# Tuning an antibody against a CATRA system-associated protein

The target was a CATRA system-associated protein from Streptomyces.

Target sequence: MSAPGASPRTPPGPDGRTALVDRILALLDYALTDWELPPHRWEKLGTSVETLIAAEAHGGEEAALRRTLVQLQLAAPDRVVPIGSVRPVRVSARHRERMNHLIHTLTPPEPPTAAPAPRSAPPDDRR

Starting antibody Fv: VH: QVQLVQSGAEVKKPGASVKVSCKASGYTFTDDYIHWVRQAPGQGLEWMGRIYAKYGYTKYAPRLQDRVTMTRDTSTSTVYMELSSLRSEDTAVYYCARTNVSRGYTFDVWGQGTTVTVSS VL: DVVMTQSPLSLPVTLGQPASISCKSSQSSVYPWERKRFNWFQQRPGQSPRRLIYKVSNRASGVPDRFSGSGSGTDFTLKISRVEAEDVGVYYCMQQYGFFATFGQGTRLEIK

All structures and binding effects described here were predicted by computer, not measured in a laboratory.

## The light-chain loops and CDR-H3

The first mutant, L:E34G in CDR-L1, ranked lower than the starting design, which remained the reference. (H: and L: mark the antibody's heavy and light chains, target residues have no prefix, and each chain is numbered sequentially.) L:Glu34 had rested against Tyr30, whereas glycine, lacking a side chain, kept no lasting contact. A new contact between L:Phe99 and Asp22 apparently did not compensate.

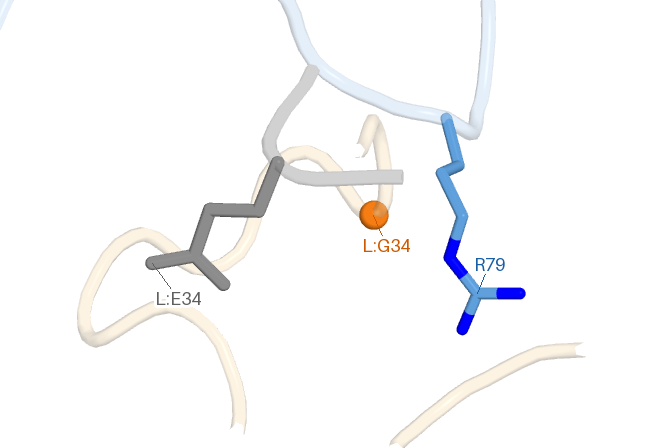
L:E34G near Arg79, with the old side chain in gray, the new residue in orange and the target in blue. Here and below, any dashes link polar atoms that lie close in one sampled model; the description keeps to bonds found in a majority of the models.

H:S102E + H:R103K, in CDR-H3, brought a predicted gain and became the reference. Both original residues had only grazed Arg90. H:Lys103 still did, but the binding pose shifted and H:Glu102 lay against Arg96. An acidic side chain plausibly suited this pair of arginines, although neither mutation was tested alone.

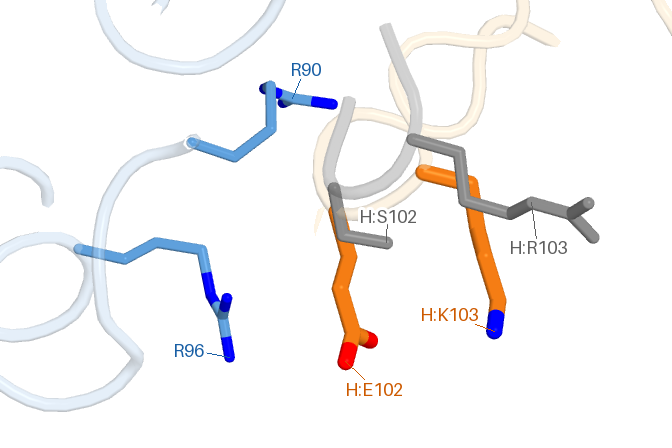
H:S102E + H:R103K beside Arg90 and Arg96.

Shortening a CDR-L3 side chain with L:Q96N gave a predicted loss, so glutamine stayed. Both amides merely brushed Tyr30. The antibody moved on the target, but the contacts offered no clear explanation.

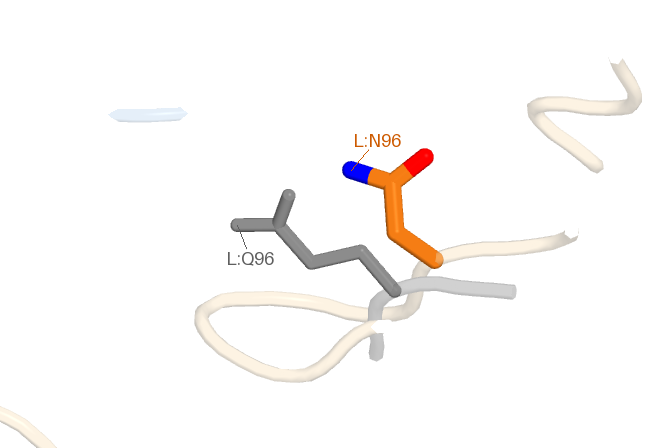
L:Q96N, with no target residue close enough to show.

Back in CDR-H3, H:V101L ranked higher than the reference and was carried forward. Valine had leaned on Leu32; with the larger leucine, the pose changed and the backbone hydrogen-bonded to Arg90, as it had in the starting design. H:Asp31 settled against Arg96, and H:Tyr33 left Asp29 to pack against and hydrogen-bond with Asn100, which lost its bonds to H:Asp31 and H:Tyr52. The benefit may have come from this wider rearrangement.

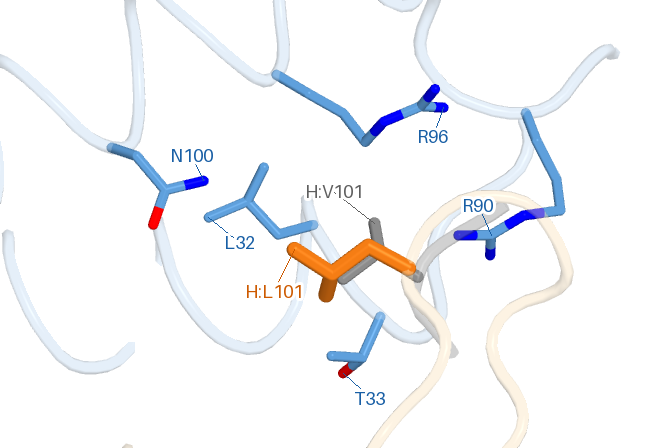
H:V101L among Leu32, Thr33, Arg90, Arg96 and Asn100.

## CDR-H2 beside Thr107

H:K59N was predicted to boost binding and joined the reference. Lysine had both packed against Thr107 and hydrogen-bonded to it, while the shorter, neutral asparagine kept just the bond. As the antibody shifted, framework residue H:Tyr60 met Glu110 and H:Thr106 met Thr33, while L:Pro32 parted from Arg79. A compact polar group may have let the neighboring surfaces fit better.

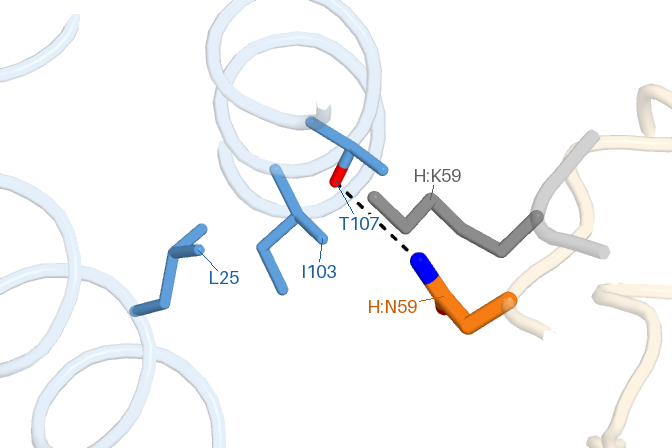
H:K59N with Leu25, Ile103 and Thr107.

## The light chain along the Arg23 to Asp34 helix

L:G98A, in CDR-L3, ranked level with the reference and was not kept. Glycine had skimmed Ala26, Asp29 and Tyr30. Alanine nestled against Leu25 and Ala26, and L:Phe99 reached Thr107, yet the added packing brought no evident advantage.

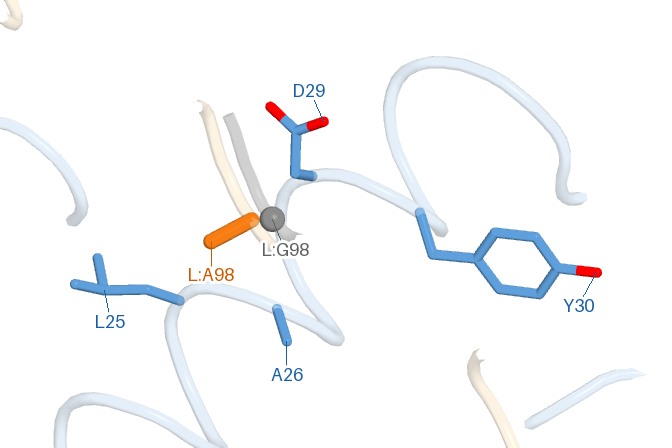
L:G98A facing Leu25, Ala26, Asp29 and Tyr30.

Threonine at the same position, L:G98T, left the ranking essentially unchanged, so glycine remained. It too sat against Leu25 and Ala26. In the shifted pose, L:Arg37 gained packing with Asp29 but lost its salt bridge to Asp34, while packing lapsed between L:Glu34 and Tyr30 and between H:Tyr60 and Glu110. These changes may have canceled out.

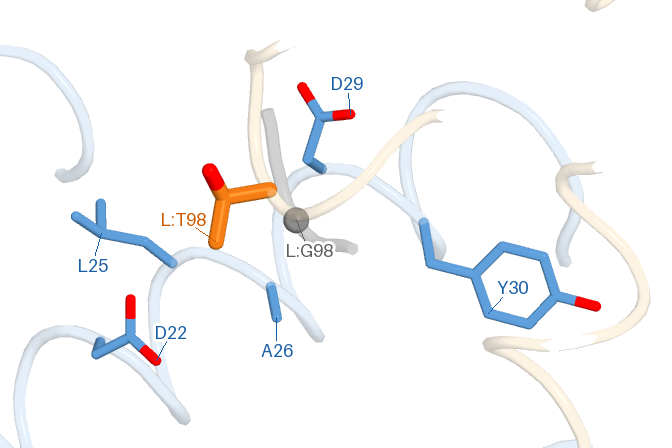
L:G98T near Asp22, Leu25, Ala26, Asp29 and Tyr30.

Next door, L:F99H was neither superior nor inferior by the score and was set aside. Phenylalanine had made a hydrophobic contact with Leu25, whereas the more polar histidine only grazed Asp29 in an altered pose. That Leu25 contact therefore seemed dispensable.

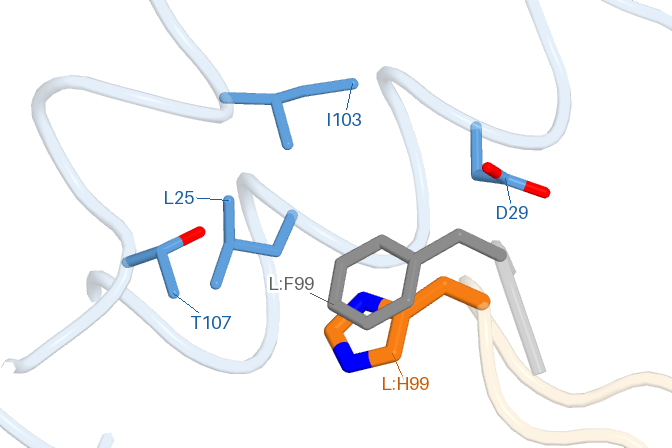
L:F99H with Leu25, Asp29, Ile103 and Thr107.

The CDR-L1 pair L:Y31D + L:E34G roughly tied with the reference and did not replace it. Where tyrosine had brushed Arg23, L:Asp31 formed a salt bridge to it and lay against Leu27 and Tyr30. Meanwhile the pose moved, and glycine gave up the hydrogen bond and packing that L:Glu34 had made with Tyr30. Aspartate may have offset that cost, though L:E34G had been tested alone only in the starting design.

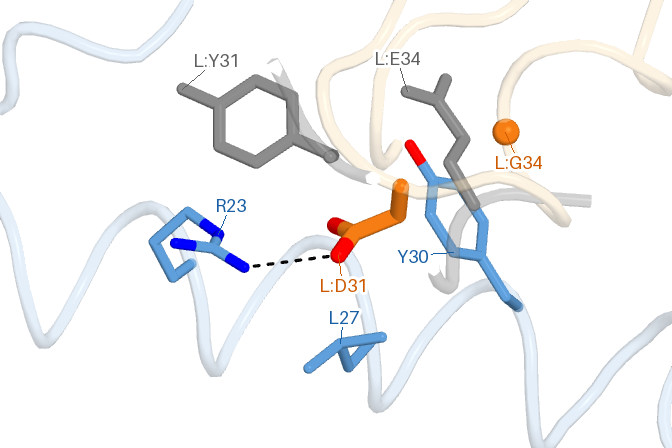
L:Y31D + L:E34G beside Arg23, Leu27 and Tyr30.

## Around the target's arginines

H:K103Y, in CDR-H3, produced no clear predicted gain or loss, and lysine was retained. The aromatic ring, like the charged chain before it, made only glancing contact with Arg90. A shift brought L:Arg37 against Asp34 and took H:Thr106 off Thr33. Position 103 appeared tolerant, perhaps because it engaged so little of the target.

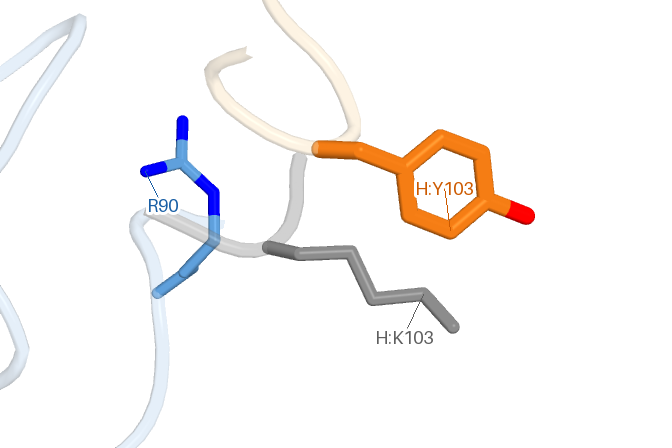
H:K103Y near Arg90.

Lengthening an acidic CDR-H1 side chain with H:D31E made little difference to the ranking, so aspartate stayed. Both acids lay against Arg96 and formed a salt bridge with it, suggesting that either length could deliver the charge. As the pose adjusted, H:Leu101 gained packing with Leu32 and L:Arg37 with Asp34, while H:Thr106 lost Thr33.

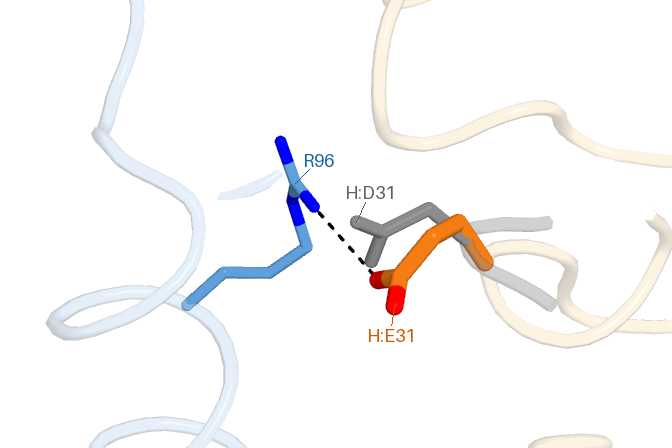
H:D31E beside Arg96.

L:Y31F, which removed a hydroxyl group from CDR-L1, ranked about the same as the reference and was not adopted. Tyrosine had lightly touched Arg23, and phenylalanine skimmed both Arg23 and Gln73. The accompanying shift added packing between L:Arg37 and Asp34 but separated H:Tyr60 from Glu110. The hydroxyl seemed to contribute little.

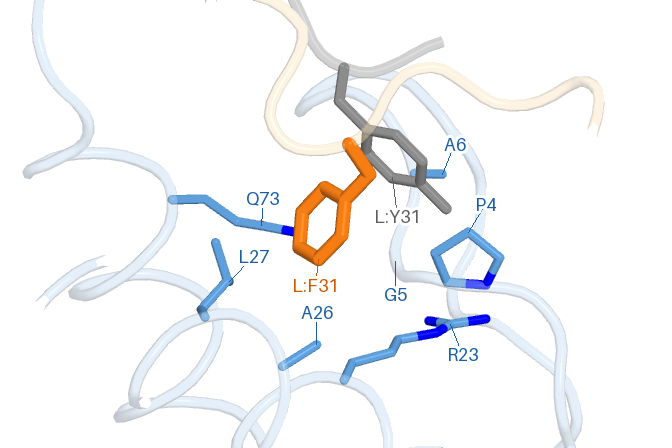
L:Y31F with nearby target residues including Arg23, Ala26, Leu27 and Gln73.

## CDR-H2 around Asn100

H:Y52R ranked far worse than the reference and was discarded. The tyrosine ring had rested on Asn100, and the flexible, charged arginine hydrogen-bonded to it instead. In the new pose, H:Tyr33 lost both its bond and its packing with Asn100, and the salt bridge from H:Lys54 to Glu97 broke. Fresh contacts from H:Tyr55 to Asn100 and from H:Tyr57 to Thr107 were apparently poor substitutes.

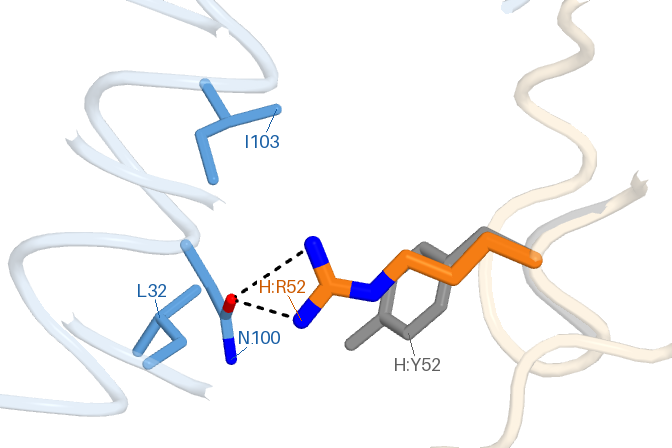
H:Y52R among Leu32, Asn100 and Ile103.

H:Y52M + L:Y31F caused a large predicted loss, leaving the reference in place. Methionine still lay against Asn100, while L:Phe31 had no stable contact. The pose shifted, H:Tyr33 stopped packing with Asn100, and hydrogen bonds from H:Tyr55 to Glu97 and from H:Tyr57 to His101 disappeared. Since L:Y31F alone had been neutral, H:Y52M was the likely cause. Both replacements at position 52 suggested that its rigid ring helped seat the surrounding residues on the target.

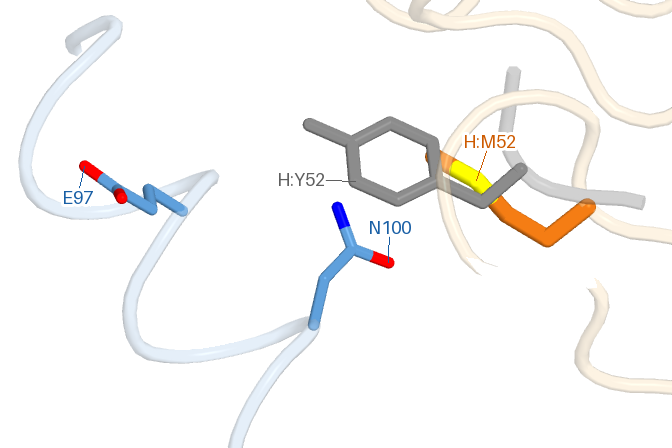
H:Y52M beside Glu97 and Asn100.

## The interface as a whole

The best design carried H:K59N + H:V101L + H:S102E + H:R103K. It ranked far higher than the starting antibody, and its interface was predicted with confidence.

Final sequence: VH: QVQLVQSGAEVKKPGASVKVSCKASGYTFTDDYIHWVRQAPGQGLEWMGRIYAKYGYTNYAPRLQDRVTMTRDTSTSTVYMELSSLRSEDTAVYYCARTNLEKGYTFDVWGQGTTVTVSS VL: DVVMTQSPLSLPVTLGQPASISCKSSQSSVYPWERKRFNWFQQRPGQSPRRLIYKVSNRASGVPDRFSGSGSGTDFTLKISRVEAEDVGVYYCMQQYGFFATFGQGTRLEIK

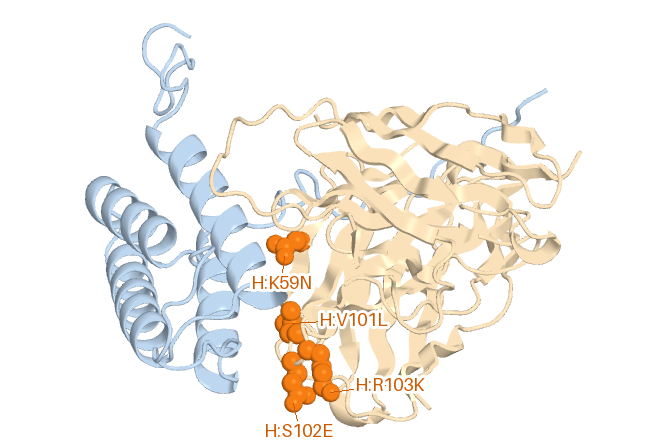
The final complex, with the target in pale blue, the antibody in pale orange and the mutated side chains as orange spheres.

The predictions favored tyrosines along the target helix bearing Asn100. H:Tyr33, H:Tyr52 and H:Tyr57 gathered around that residue, while H:Tyr55 engaged Glu97. Complementary charges accompanied them: an acid at H:31 for Arg96, H:Lys54 for Glu97 and, on the other contacted helix, H:Arg50 for Asp29 and L:Arg37 for Asp29 and Asp34. Of these charged positions, only H:31 was varied.

They also favored a short, neutral hydrogen-bonding residue at H:59, leucine at H:101, and the H:Glu102 and H:Lys103 pair. In the final model, H:Leu101 rested against Arg96, and both it and H:Glu102 made backbone hydrogen bonds to Arg90. Extra bulk at L:98 offered no clear benefit.

The changes to avoid, by these predictions, were shortening L:Gln96, reducing L:Glu34 to glycine on its own and, above all, exchanging the ring of H:Tyr52 for a flexible side chain.